# Antibody substitutions against a sigma factor 54 DNA-binding domain protein

The target was a bacterial protein containing an RNA polymerase sigma factor 54 DNA-binding domain, and the binder was an antibody Fv.

Target sequence: MPRSQEGLTELSSVAVREMIRKMVEEEDPNHPLKDQEIVGRLKAQNVELARRTVAKYRMELSIPSASRRKRLS

Starting Fv: VH: QVQLKESGPGLVAPSQSLSITCTVSGFSLTSSSVHWVRQPPGKGLEWLGVILSGGRTKYNSALMSRLSINRDNSKSQVFLKLNSLQTDDTAIYYCAREDPESFFHFDYWGQGTLVTVSA VL: DIQMTQSPASLSASVGETVTITCRASENVLILVAWYQHKQGKSPQLLVYNLRNLAEGVPSRFSGSGSGTQFSLKINSLQPEDFGSYYCQHMLRSPSTFGGGTKLEIK

The site lay along a target helix from L11 to E26, continued into the E27–P29 loop, and included helical residues R41 and Q45. Numbering is sequential along each chain, and residues with no chain label belong to the target. All structures were modeled, so every effect on binding described here is a prediction rather than a measurement.

## 1. Light-chain M91D

Light-chain M91, in CDR-L3, only grazed target K22. The aspartate variant outperformed the starting design in silico and became the running best. In a shifted pose, the new residue formed a salt bridge and a backbone hydrogen bond with K22. Charge pairing probably explained the gain, which came despite three lost heavy-chain hydrogen bonds to E25 and E26.

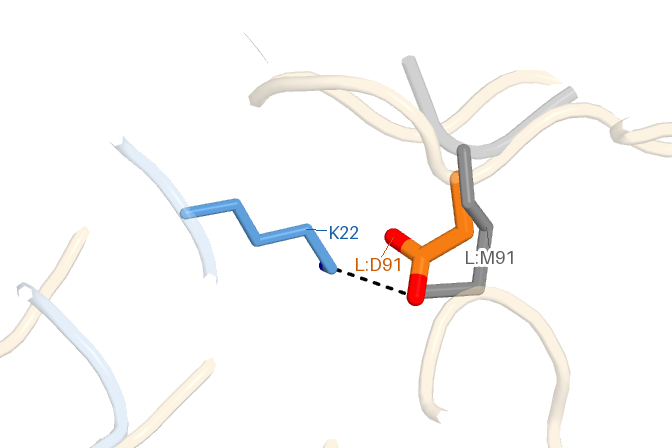
Light-chain M91D beside target K22, with the old binder laid onto the new pose; old side chains are gray, new ones orange and target residues blue. In every panel, a dashed line is a polar contact in that particular model; some don't hold up in repeat predictions, and the text doesn't count them.

## 2. Light-chain S94D

Light-chain S94, also in CDR-L3, had no steady target contact. Aspartate was predicted to be tolerated but brought no gain, and was not kept. It lay near the like charge of target E25, apparently at little cost.

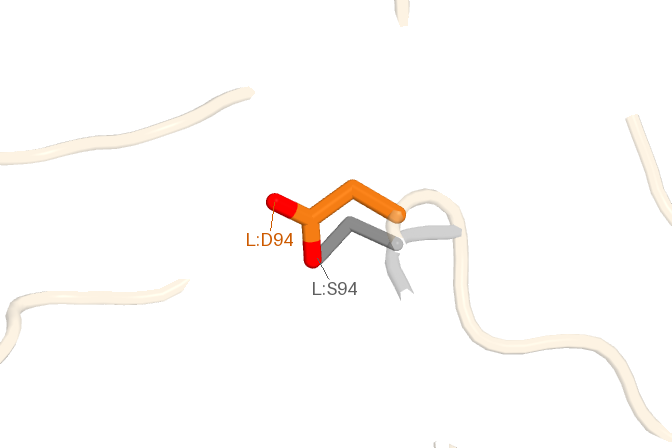
Light-chain S94D, with no target residue close enough to draw.

## 3. Heavy-chain T30S + L52A and light-chain D91T

Heavy-chain T30 brushed target D28, heavy-chain L52 packed against E25 and E26, and light-chain D91 paired with K22. The variant ranked far worse than the running best. It could not be placed reliably on the target. Removing both a packing side chain and a salt bridge was a plausible cause, but their effects were not separated.

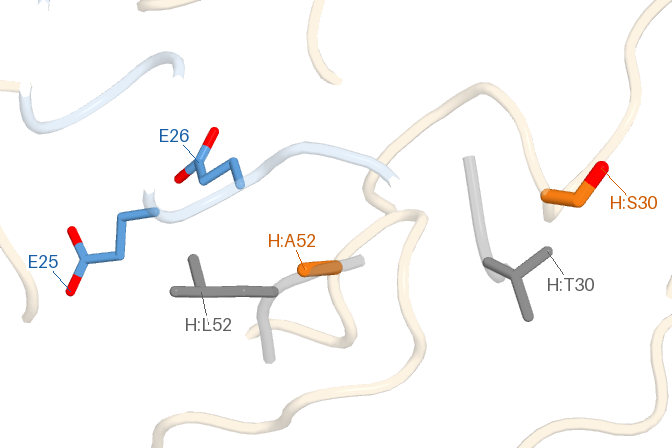
Heavy-chain L52A + T30S, with target E25 and E26.

## 4. Heavy-chain G54Y and light-chain L30I + L32F

Heavy-chain G54, in CDR-H2, made only glancing contact with target E27 and P29. In CDR-L1, light-chain L30 rested on S12 and A15, and light-chain L32 on M19 and Q45. Together the substitutions were predicted to be advantageous, giving a new running best.

The pose shifted, and the tyrosine lay across target E26, E27, D28 and P29. The isoleucine covered V14 and A15, and the phenylalanine A15, E18 and M19. Burying more surface at both ends of the site probably helped, though no single substitution could be credited.

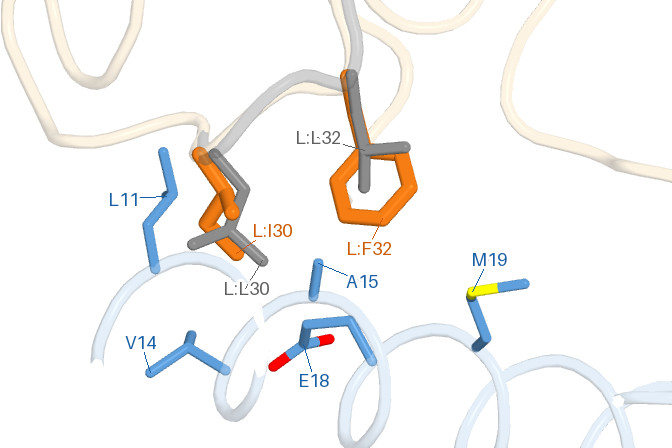
Light-chain L30I + L32F against target L11, V14, A15, E18 and M19, with the old binder laid onto the new pose.

## 5. Heavy-chain D99N + F103L and light-chain R52N

Heavy-chain F103, in CDR-H3, packed on target K22, M23 and E26, while heavy-chain D99 and light-chain R52 had no lasting contacts. This combination was expected to enhance affinity and was carried forward.

The leucine kept K22 and M23 but released E26, and neither asparagine engaged the target. Light-chain D91 regained its bonds to K22, which had lapsed in the preceding model, although it now sat near E26. The smaller leucine may have made room for that pairing, or removing an acid may have suited this acidic site.

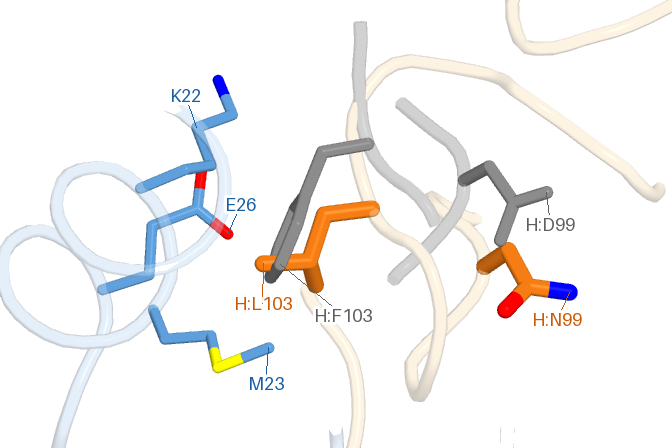
Heavy-chain F103L + D99N, with target K22, M23 and E26.

## 6. Light-chain D91F

Light-chain D91 held target K22 through a salt bridge and a backbone hydrogen bond. With phenylalanine there, the variant underperformed in silico and was dropped. The ring hardly reached K22, and a new bridge from heavy-chain E98 to that lysine did not make up the loss. Like the original methionine, a hydrophobic side chain seemed a poorer partner than an acid.

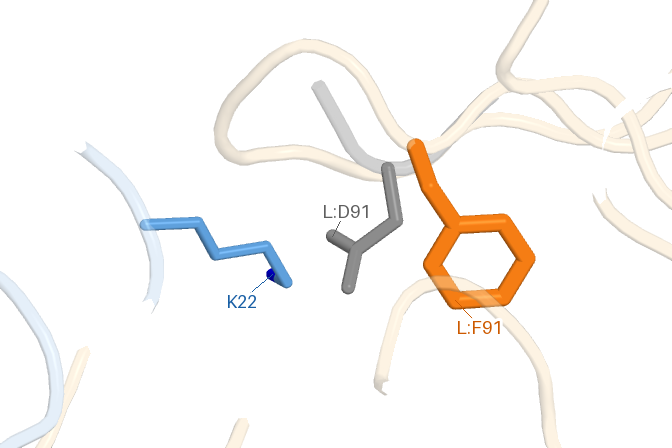
Light-chain D91F beside target K22.

## 7. Heavy-chain Y54D

Heavy-chain Y54 covered the target from E26 to P29. The substitution ranked about level with the running best, which stayed in place. Aspartate packed only on P29, but heavy-chain S33, R56 and E98 gained polar contacts with E26, E25 and K22, respectively. These may have offset the lost packing, so the ring was not essential in this background.

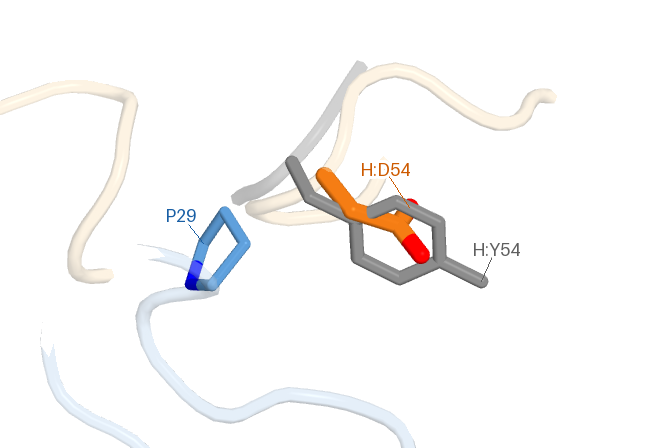
Heavy-chain Y54D near target P29, with the old binder laid onto the new pose.

## 8. Heavy-chain S32Y + S33N and light-chain L51A

Of the three original residues, only heavy-chain S33 in CDR-H1 reached the target, lightly touching E26. The variant ranked better and took over as the running best.

None of the new side chains added a contact. Instead, heavy-chain Y54 gained a hydrogen bond to the E27 backbone, heavy-chain R56 bound both the backbone and carboxylate of E25, and light-chain D91 no longer crowded E26. The benefit was probably indirect, through the seating of the loops.

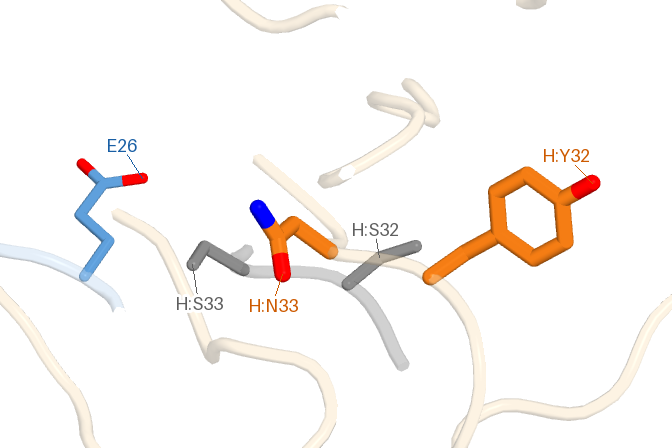
Heavy-chain S33N + S32Y, with target E26.

## 9. Heavy-chain N33S and light-chain R93D + P95I

Heavy-chain N33 skimmed target E26, and light-chain R93 and P95 in CDR-L3 made no steady contact. The set was predicted to be severely damaging and was discarded.

The new aspartate sat near target E25, while CDR-H2 lost hydrogen bonds to E25 and E27 and a salt bridge to E26. Reversing a charge beside an acidic patch may have caused repulsion, and removing the proline may have reshaped the loop.

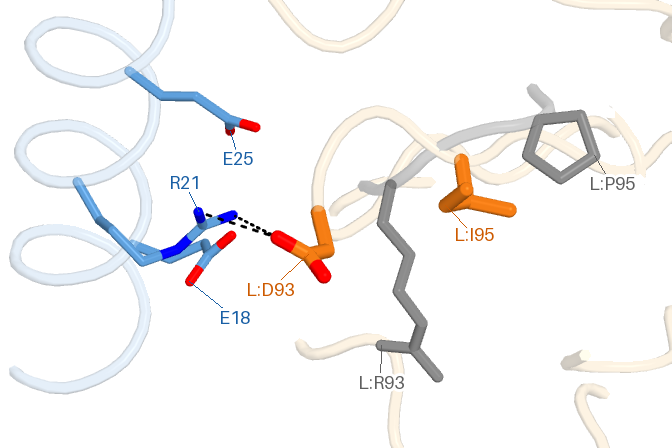
Light-chain R93D + P95I, with target E18, R21 and E25.

## 10. Heavy-chain R56K + H105F and light-chain S94D

Heavy-chain R56 bonded to the backbone and side chain of target E25; heavy-chain H105 and light-chain S94 had no stable contacts. These substitutions were expected to hurt, and none was retained. All three new residues lacked a steady hold on the target, and heavy-chain K58 lost its bridge to E25. A looser grip on the acidic helix end was one possible reason, but this variant could not assign the cause.

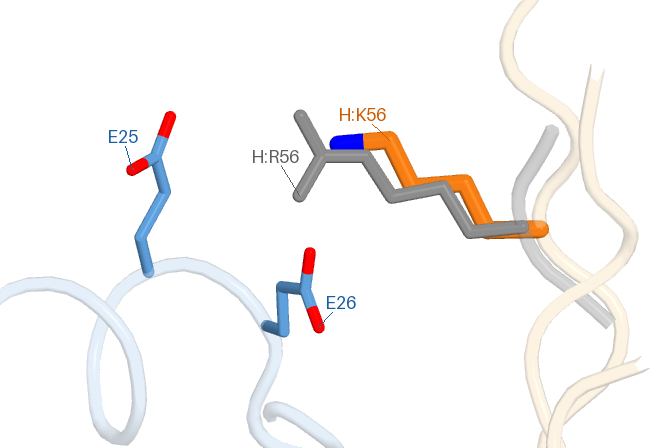
Heavy-chain R56K, with target E25 and E26.

## 11. Heavy-chain S102A

Heavy-chain S102, in CDR-H3, packed against target Q45. Alanine made no appreciable difference in silico, so serine stayed. The contact with Q45 became marginal, suggesting that it had contributed little.

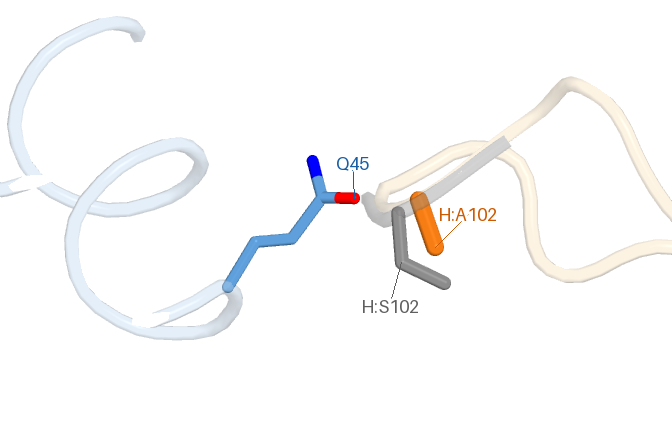
Heavy-chain S102A beside target Q45.

## 12. Heavy-chain R56K

Here heavy-chain R56, with its two bonds to target E25, was replaced on its own. Lysine was predicted to be tolerated, leaving the running best unchanged. It made no steady contact, so those bonds appeared dispensable, at least with the positive charge preserved. The decline in variant 10 therefore probably involved the other substitutions or their combination.

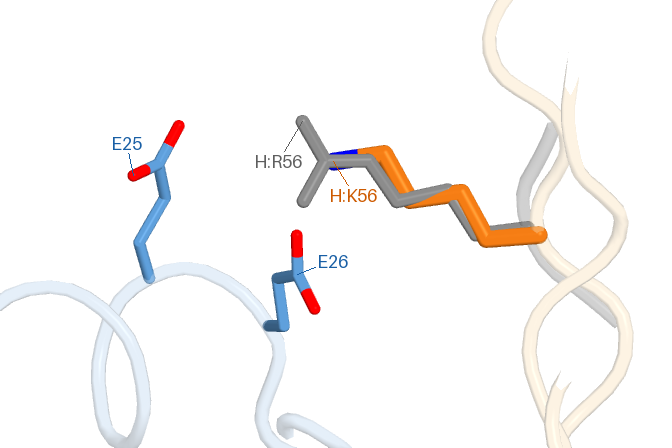
Heavy-chain R56K, with target E25 and E26.

## 13. Heavy-chain Y54N + K58H and light-chain I31A

Heavy-chain Y54 covered target E26–P29, heavy-chain K58 bridged E25 and E26, and light-chain I31 packed on A15. This variant underperformed badly in silico and was rejected. No dependable binding mode emerged. Since heavy-chain position 54 had earlier accepted aspartate, suspicion fell more on the lost lysine charge, the trimmed isoleucine or the accumulated losses.

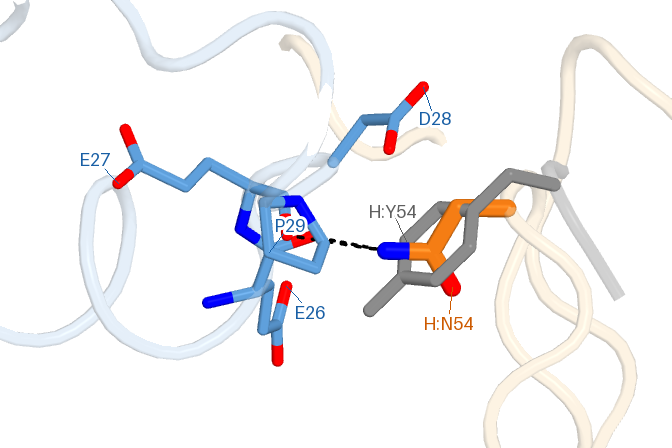
Heavy-chain Y54N, with target E26, E27, D28 and P29.

## 14. Heavy-chain L52D and light-chain F32W + D91N

Heavy-chain L52 leaned on target E26, light-chain F32 covered A15, E18 and M19, and light-chain D91 paired with K22. The substitutions were expected to reduce affinity sharply and were not adopted. The model left the complex's arrangement uncertain. An acid facing E26, a bulkier ring against the helix and a neutralized partner for K22 could each have contributed.

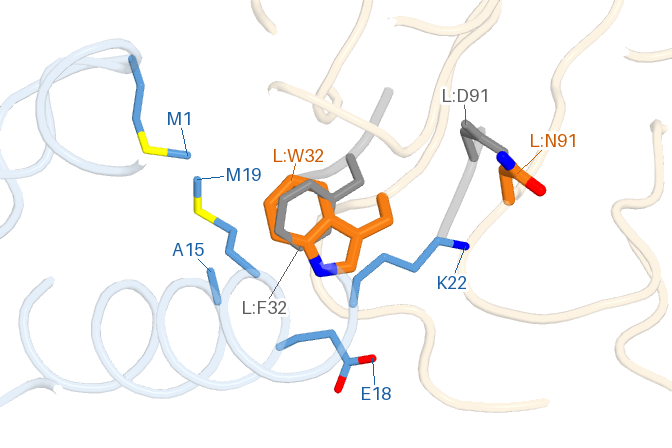
Light-chain F32W + D91N, with target M1, A15, E18, M19 and K22.

## 15. Heavy-chain Y54F + P100N + L103M

Heavy-chain Y54 packed on the target loop and hydrogen-bonded to the E27 backbone. Heavy-chain P100 bonded through its backbone to R41, and heavy-chain L103 packed on K22 and M23. The variant ranked worse and was set aside.

Phenylalanine preserved the packing but not the hydrogen bond, asparagine lost R41, and methionine added contact with M19. The lost bonds, or a more flexible CDR-H3, may have outweighed that extra packing.

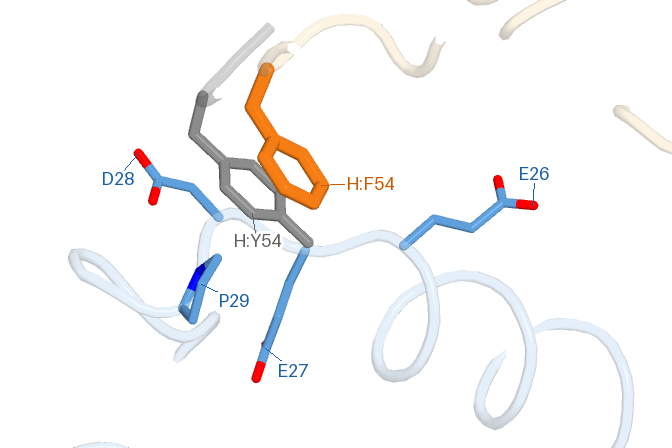
Heavy-chain Y54F, with target E26, E27, D28 and P29.

## 16. Heavy-chain E98L + P100A + S102I

In CDR-H3, heavy-chain E98 sat near the like charge of target E26, while heavy-chain P100 bonded to R41 and heavy-chain S102 touched Q45. The changes were expected neither to help nor to hurt, and were not kept.

Leucine removed the repulsion, alanine only grazed R41, and isoleucine still packed on Q45. The bridges from heavy-chain R56 to E25 and light-chain D91 to K22 disappeared, while light-chain L92 gained a backbone hydrogen bond to K22. Gains and losses may have canceled.

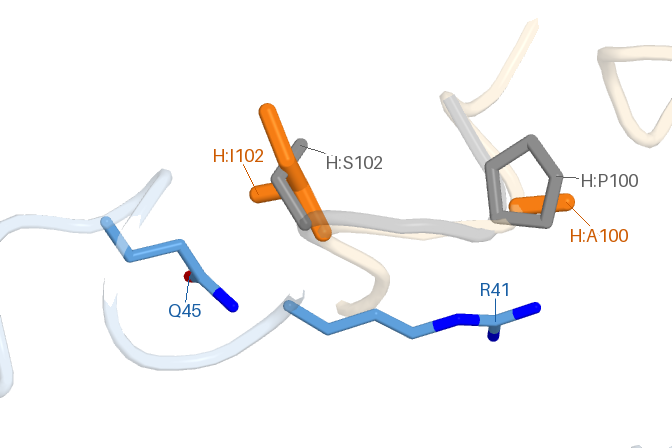
Heavy-chain S102I + P100A, with target R41 and Q45.

## 17. Heavy-chain P100S and light-chain I30V + F32D

Heavy-chain P100 bonded to target R41, while light-chain I30 and F32 together covered V14, A15, E18 and M19. Far worse in rank than the running best, this variant was abandoned. Its position on the target was unresolved. The likeliest culprit, though not isolated, was the aspartate, which replaced a ring with a negative charge beside E18 and a nonpolar patch.

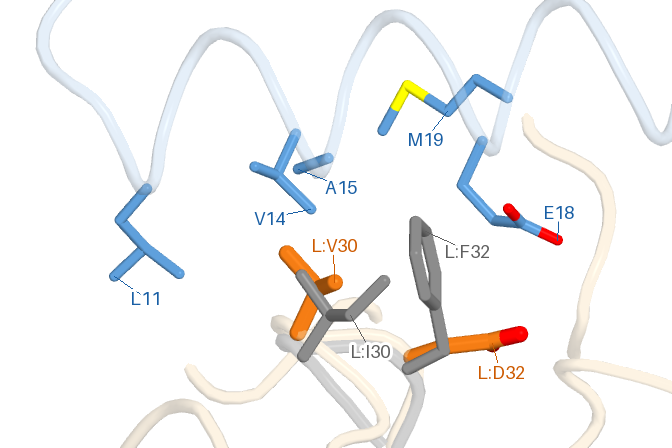
Light-chain I30V + F32D, laid onto the earlier design's pose, with target L11, V14, A15, E18 and M19.

## 18. Heavy-chain L52I

Heavy-chain L52 packed against target E26. Its isomer was predicted to be damaging, so leucine remained. Isoleucine still touched E26, but heavy-chain Y54 lost its packing there and heavy-chain R56 its bridge to E25. Branching closer to the backbone may have disturbed the fit of CDR-H2.

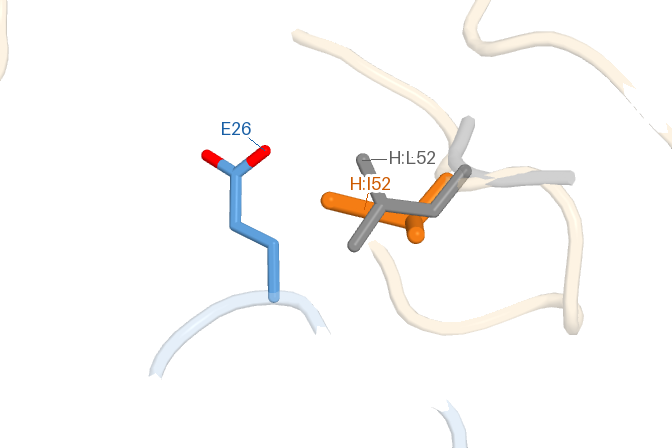
Heavy-chain L52I beside target E26.

## What this target wants from a binder

The overall best was variant 8, which ranked far better than the start and had a confidently modeled interface. It carried heavy-chain S32Y + S33N + G54Y + D99N + F103L and light-chain L30I + L32F + L51A + R52N + M91D.

Final Fv: VH: QVQLKESGPGLVAPSQSLSITCTVSGFSLTSYNVHWVRQPPGKGLEWLGVILSYGRTKYNSALMSRLSINRDNSKSQVFLKLNSLQTDDTAIYYCARENPESLFHFDYWGQGTLVTVSA VL: DIQMTQSPASLSASVGETVTITCRASENVIIFVAWYQHKQGKSPQLLVYNANNLAEGVPSRFSGSGSGTQFSLKINSLQPEDFGSYYCQHDLRSPSTFGGGTKLEIK

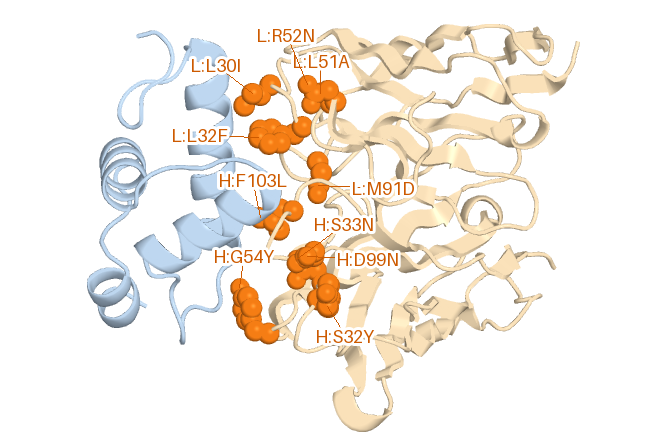
The final complex, with the target pale blue, the binder pale orange and side chains that differ from the start as orange spheres.

The predictions favored aspartate at light-chain 91 opposite target K22, with heavy-chain L103 and F104 packing around that lysine and the neighboring methionines. They also favored hydrophobic side chains at light-chain 30–32 over target V14–M19, although that evidence came from combined substitutions.

At the acidic E25–P29 end, the preferred arrangement was leucine at heavy-chain 52, tyrosine at 54 and basic residues at 56 and 58. There was some latitude: heavy-chain 54 accepted aspartate in an earlier background, 56 accepted lysine, and the CDR-H3 contacts with R41 and Q45 appeared flexible.

The predictions argued directly against a hydrophobic residue at light-chain 91 and isoleucine at heavy-chain 52. Less conclusively, they disfavored acids at heavy-chain 52 or light-chain 32 and 93, and removing several packing and charge contacts at once.